Student: The target is a YdhG-like domain-containing protein from Bacteroidota, possibly just one domain of it. Its site is a patch of strands and loops, facing an 83-residue helical minibinder.

Target: MAKNVSVDLFFERLDHPLKREMLALRELLHKTDNRLKETIRWGAPTFEVDGRIAALDLRSDQSVKLTFLTGAPSRAGKVLQRTENGNTAFLVSSIEELRSKEESLLHLVQEWVH

Starting binder: SDPARMVRELDELERIFEDAPAEERRAFYHAVPEIIELMSAEQLRELVEAVREARRRGGWRDAMRALRRRVREARREARRRRR

This is the structural model for those sequences.
Amino acid sequence: MAKNVSVDLFFERLDHPLKREMLALRELLHKTDNRLKETIRWGAPTFEVDGRIAALDLRSDQSVKLTFLTGAPSRAGKVLQRTENGNTAFLVSSIEELRSKEESLLHLVQEWVH
Amino acid sequence: SDPARMVRELDELERIFEDAPAEERRAFYHAVPEIIELMSAEQLRELVEAVREARRRGGWRDAMRALRRRVREARREARRRRR
Repeated sequence: MAKNVSVDLFFERLDHPLKREMLALRELLHKTDNRLKETIRWGAPTFEVDGRIAALDLRSDQSVKLTFLTGAPSRAGKVLQRTENGNTAFLVSSIEELRSKEESLLHLVQEWVH
Repeated sequence: SDPARMVRELDELERIFEDAPAEERRAFYHAVPEIIELMSAEQLRELVEAVREARRRGGWRDAMRALRRRVREARREARRRRR
């Protein structure tokens, strides 16, 4: 599975305190499903498969947020938060938190793409 | 169906701003996460139409004003839903 060159350039140039966490999240997502495609859309990295799209939200220096534009599976409730309009998001604030949520994220992604 | 509409409208809005000067294009990109978080597909379609009309009428200044106003309105709407 090949990552998009423009996405790699985006991260290479990114100056963000949680960049390490974002890169780890990218790696974990690509391990989950080899059909997952990464691009830059709307100014940010996005992940998509079969019309399902999730986008990184880079506004916060305190957490990495991945917002699902399509609904997330219902069984992932503890690892997901609701946005103001009822969308769902996966949030982590550290490598340690990402590692602790790794298995849940893998199951979430598997349900999301099926 | 609504997720596909969100994506189509975001793509359309991005297409409108592709021709914008760099400052306006950057402001649009900074607003996108909030748009995704706050707006329904219907609100986003209304935003696209408002931006298109404002750009036609008064250029990028009016387009940006329309964008900012609609985001503020979405913020207010979201706060009312939480009460």

How do they meet?

Tutor: Every structure and binding outcome here is computed, not measured. Binder helices 1 and 2 surround the target's Trp42. Helix 2 continues past target Asp57, Arg59 and Lys65 to the loop carrying Glu84 and Asn85, which helix 4 also reaches. Each step is compared with the current lead, initially this starting binder.

Student: Good or bad for binding: E37T + L38V?

Tutor: Neither, by prediction, so the lead stays. In helix 2, Thr37 gives up Glu37's salt bridges to target Arg59 and Lys65, but also escapes the like charge of Asp57; those effects may cancel. Binder Val38 rests against target Glu84 as leucine does.

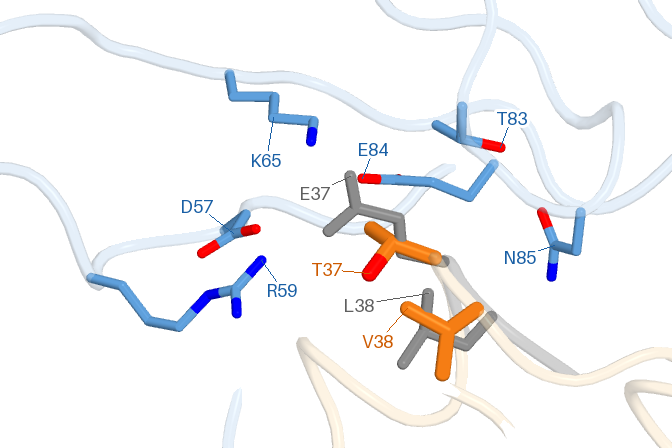
E37T + L38V near target Arg59, Lys65 and Glu84, with old side chains gray, new ones orange and target residues blue. Here and below, any dashes link polar atoms that lie close in one sampled model; the description keeps to bonds found in a majority of the models.

Student: So if I introduce L10E, does binding go down?

Tutor: Yes, predicted binding drops sharply, and no reliable pose emerges. Leu10 in helix 1 packs against target Trp42, and burying a charge beside that ring is probably costly.

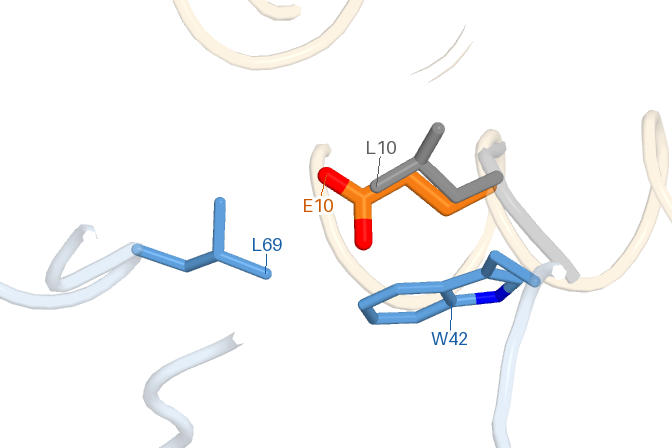
L10E overlaid on the earlier design's pose, with target Trp42 and Leu69.

Student: Does E37D cost us anything in binding to the target?

Tutor: No, it gains predicted binding and becomes the current lead. Binder Asp37 keeps the salt bridges to target Arg59 and Lys65, still near Asp57. Its backbone now hydrogen-bonds with Glu84 as well as Asn85, but so does threonine's, so the contacts don't fully explain the gain.

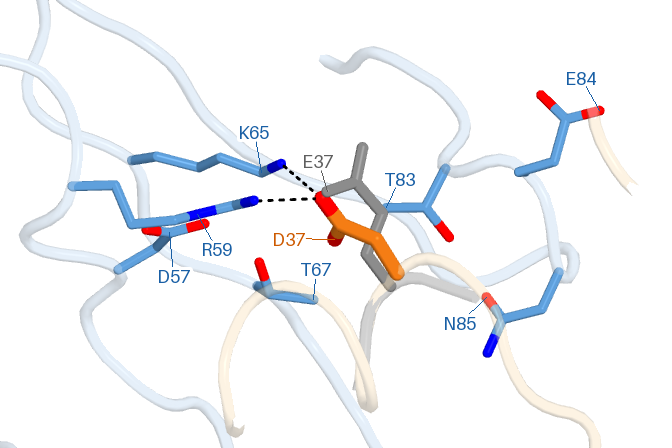
E37D among target Asp57, Arg59, Lys65, Glu84 and Asn85.

Student: Good or bad for binding: L10F + D11R + P33E + I36H?

Tutor: Very bad in the prediction, which finds no dependable pose. Binder Asp11 pairs with target Arg41, which arginine could repel. Glutamate replacing binder Pro33 would sit near target Asp57, also acidic. The other mutations alter hydrophobic residues lying against target Trp42 and Leu69. None can be blamed alone.

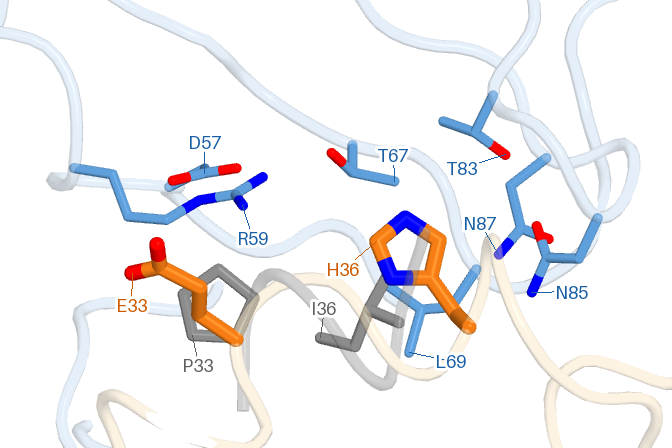
I36H and P33E overlaid on the earlier design's pose, near target Asp57, Arg59, Thr67 and Leu69.

Student: If I introduce V32A + I36L + D37S + L38V, does binding go down?

Tutor: Yes, it is predicted to drop. Binder Ala32 only grazes target Trp42, where valine packs, and Ser37 lacks the salt bridges. Leu36 trades target Thr67 for Trp42, while Val38 stays against Glu84. Lost packing and charge pairing could both contribute.

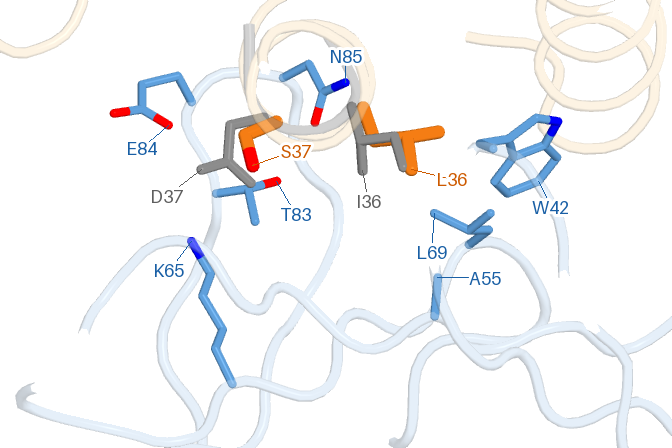
D37S and I36L with target Trp42, Lys65, Leu69 and Asn85.

Student: Does P3G + A4M cost us any binding?

Tutor: No, predicted binding improves, and both mutations enter the lead. Early in helix 1, Gly3 largely gives up proline's contact with target Thr70, while Met4 packs there, where alanine hardly reaches. The longer hydrophobic side chain may cover that surface better, though the two effects aren't separated.

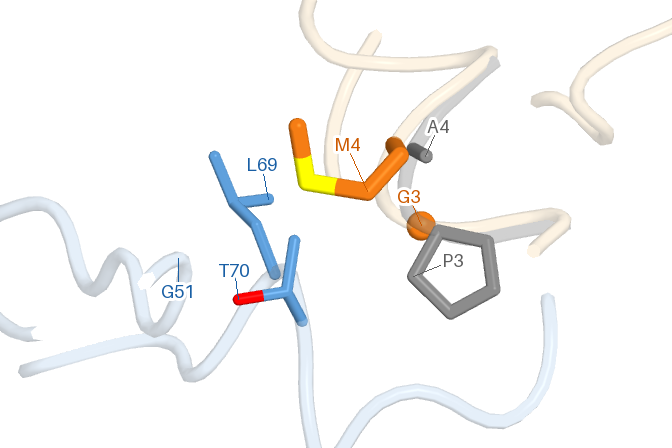
P3G + A4M beside target Gly51, Leu69 and Thr70.

Student: Good or bad for binding: L10Y + E18A + P33F + R45E?

Tutor: Good, by prediction, and all four are carried forward. Binder Pro33 touches only target Asp57 and Arg59; Phe33 also reaches Trp42, Ala44, Ala55 and Leu56, a largely nonpolar patch suited to a ring. Binder Tyr10 stays against Trp42, and positions 18 and 45 make no lasting target contact. Binder Met4 adds target Ile53, while Ile36 shifts from Thr67 and Leu69 to Trp42. Phe33 is a plausible contributor, but isn't isolated.

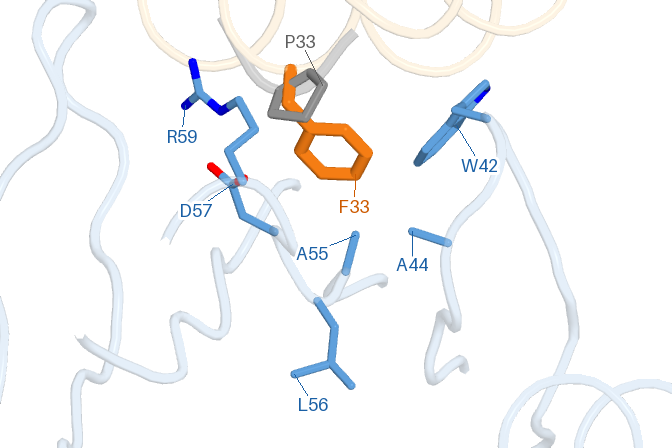
P33F with target Trp42, Ala44, Ala55, Leu56, Asp57 and Arg59.

Student: So if I introduce Y10N + I35L + L38Y + R82N, does binding go down?

Tutor: Yes, steeply in the model. Binder Asn10 still meets target Trp42, but with a small polar side chain. In helix 4, Asn82 loses arginine's salt bridge to target Glu84. Binder Tyr38 still lies against Glu84, and position 35 still only brushes Asn85. Poorer cover for Trp42 and the lost charge pair are possible causes.

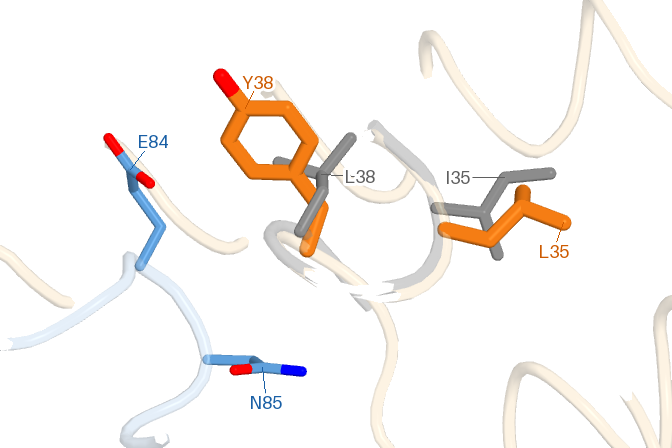
L38Y and I35L beside target Glu84 and Asn85.

Student: Does F33Y + L38Y cost us anything?

Tutor: Yes, predicted binding is lost. Binder Tyr33 hydrogen-bonds to the backbone of target Trp42 but leaves Ala44, Ala55 and Leu56, so its hydroxyl may fit that patch poorly. Binder Tyr38 keeps contact with target Glu84, though Arg81's salt bridge there disappears. Either mutation could be responsible.

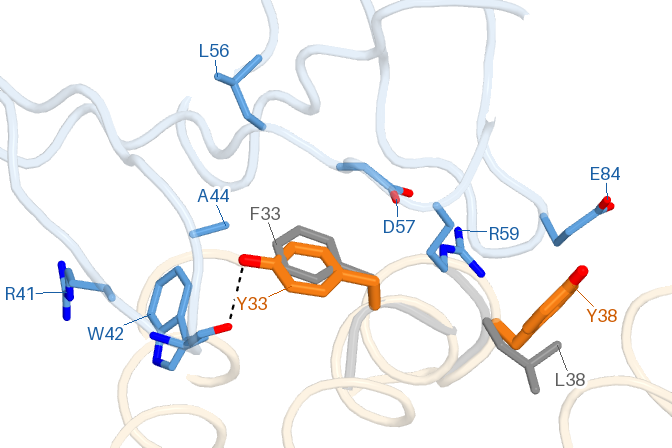
F33Y + L38Y with target Trp42, Ala44, Leu56 and Glu84.

Student: Good or bad for binding: I35T + I36L?

Tutor: Very bad, as modelled. Binder Leu36 packs against target Thr67 and Leu69 instead of Trp42, and Phe33 also loses Trp42. Binder Thr35, like isoleucine, scarcely meets target Asn85. Threonine may weaken the helix, but these contacts don't explain so large a fall.

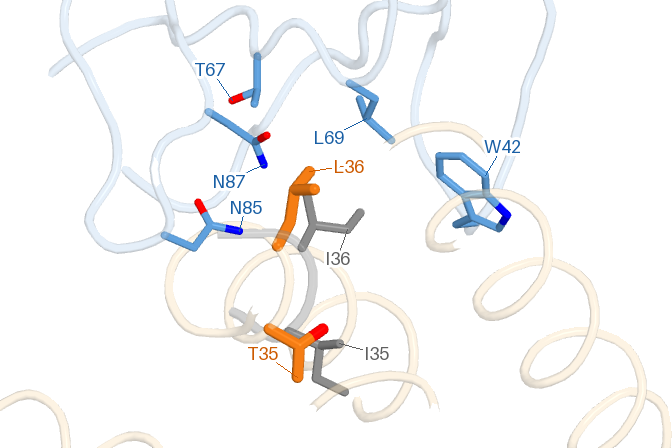
I36L and I35T with target Trp42, Thr67, Leu69 and Asn85.

Student: If I introduce Y29M + V32W, does binding go down?

Tutor: Yes, the predicted drop is large. In helix 2, Met29 keeps tyrosine's contacts with target Trp42 and Gly43, and Trp32 adds Ala55 to valine's contact with Trp42. But binder Phe33 loses Trp42, Met4 loses Ile53 and Val7 loses Leu69. The bulky tryptophan may crowd its neighbors, or the tyrosine ring may be missed.

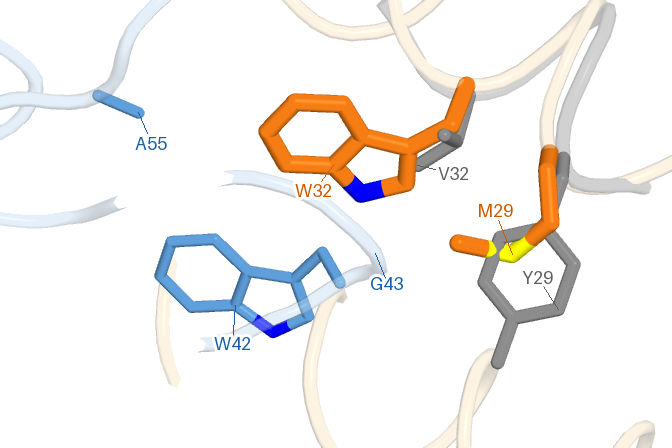
Y29M + V32W around target Trp42, Gly43 and Ala55.

Student: Does M4Q + L38E cost us any binding?

Tutor: Yes, it is expected to weaken. Binder Gln4 keeps target Thr70 but loses methionine's packing against Gly51 and Ile53. Binder Glu38 hardly touches target Glu84, where leucine packs, perhaps because the acids repel. Both mutations make a hydrophobic contact polar.

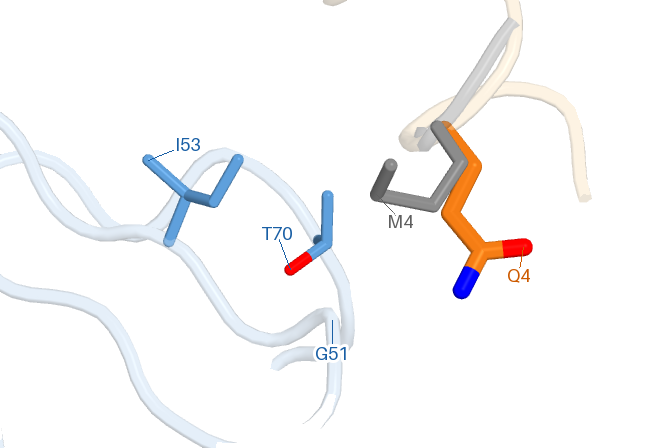
M4Q beside target Gly51, Ile53 and Thr70.

Student: Good or bad for binding: G3D + E14R + F33K + L38V?

Tutor: Very bad by prediction, with no trustworthy pose. In the lead, binder Glu14 hydrogen-bonds to the backbone of target Trp42, and Phe33 covers the neighboring patch; positive charges may suit neither place. Binder Gly3 and Leu38 lie by target Thr70 and Glu84 respectively, and the mutations' shares can't be separated.

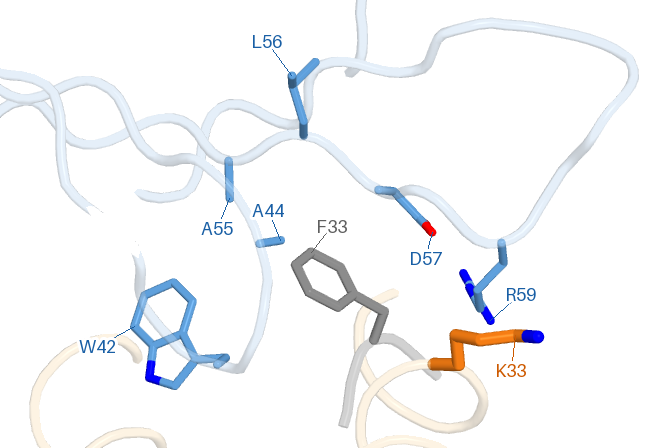
F33K overlaid on the earlier design's pose, with target Trp42, Ala44, Ala55, Leu56 and Arg59.

Student: So if I introduce Y10L + D37E, does binding go down?

Tutor: No, predicted binding holds steady, and the lead stays. Binder Leu10 packs against target Trp42, and Glu37 keeps both salt bridges. Aspartate's earlier edge isn't evident in this pairing. Binder Phe33 and Ile36 lose Trp42, and Met4 loses Ile53, so such shifts alone needn't explain the earlier drops.

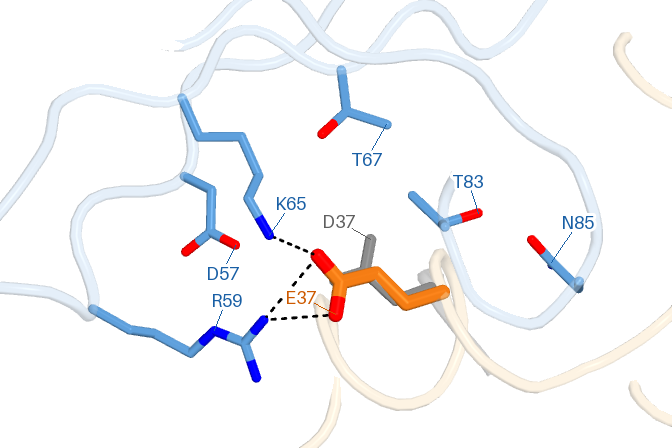
D37E near target Asp57, Arg59, Lys65 and Asn85.

Student: Does R81Q cost us anything?

Tutor: No cost is predicted, nor any gain, so Arg81 stays. Glutamine at this helix 4 position loses the salt bridge to target Glu84 and makes no lasting contact. Binder Arg82 also pairs with Glu84 in the lead, which may make Arg81 dispensable.

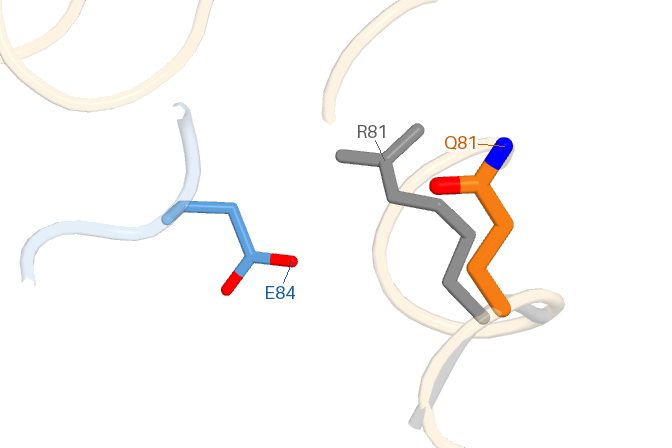
R81Q beside target Glu84.

Student: Good or bad for binding: M4Q + F33K + D37T + S40T?

Tutor: Bad, in the prediction. Binder Gln4 loses target Ile53 and only skims Gly51 and Thr70, while Lys33 retains just Arg59 of phenylalanine's contacts. Binder Thr37 swaps the salt bridges for a hydrogen bond to Arg59, and Thr40 remains marginal beside target Asn85. Lost hydrophobic packing is a likely factor.

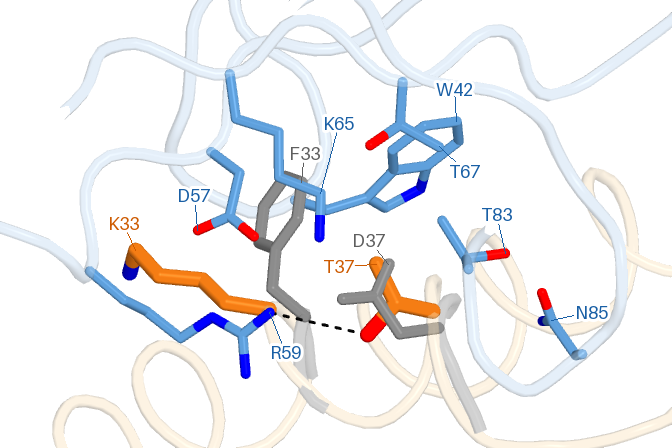
D37T and F33K with target Trp42, Asp57, Arg59 and Lys65.

Student: If I introduce S40K, does binding go down?

Tutor: No, it holds steady in the model, and the lead is unchanged. In the binder loop after helix 2, serine and lysine both only brush target Asn85, so this side chain probably matters little.

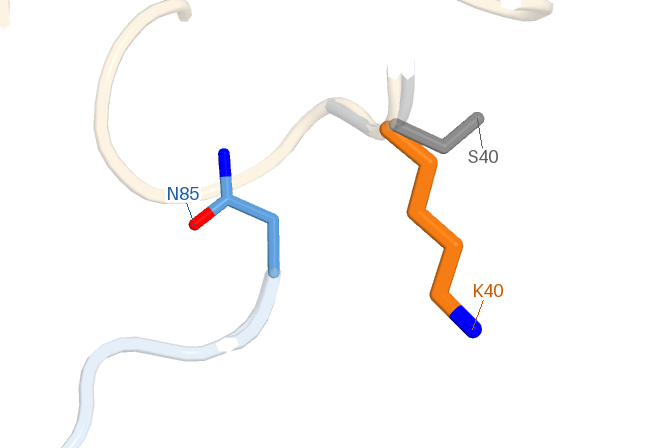
S40K beside target Asn85.

Student: Which design comes out best overall?

Tutor: The current lead, carrying P3G + A4M + L10Y + E18A + P33F + E37D + R45E. It is predicted to bind far better than the start, with a confidently modelled interface.

Final binder: SDGMRMVREYDELERIFADAPAEERRAFYHAVFEIIDLMSAEQLEELVEAVREARRRGGWRDAMRALRRRVREARREARRRRR

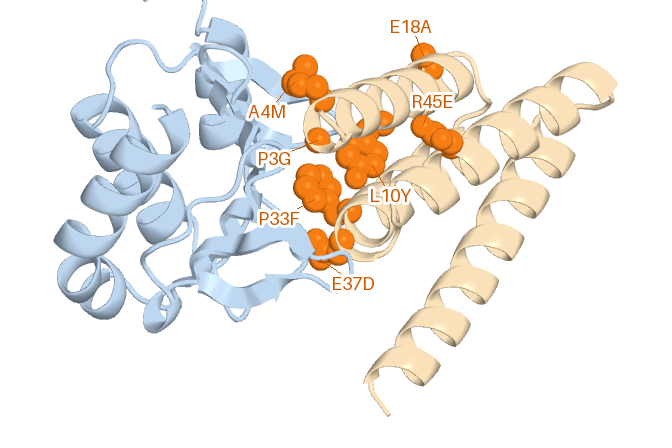
The final complex, with the target pale blue, the binder pale orange and side chains that differ from the start as orange spheres.

Student: What does this target want from a binder?

Tutor: The predictions favor hydrophobic cover around target Trp42, from binder Val7, Tyr29, Val32, Ile36 and tyrosine or leucine at position 10, with Asp11 and Glu14 supplying hydrogen bonds and Asp11 pairing with target Arg41. They favor binder Phe33 over target Ala44, Ala55 and Leu56, and Met4 against Gly51, Ile53 and Thr70. An acid at binder position 37, with some preference for aspartate, suits target Arg59 and Lys65. Binder Leu38 and Arg82 meet target Glu84, while backbone hydrogen bonds hold Asn85. Binder positions 40 and 81 look tolerant.

The clearest thing to avoid is an acid at binder position 10. From combined mutations, and so less certainly, the predictions also disfavor charge or tyrosine at 33, glutamine at 4, alanine or tryptophan at 32, leucine at 36, tyrosine or glutamate at 38, and reversing the charges at 11 and 14.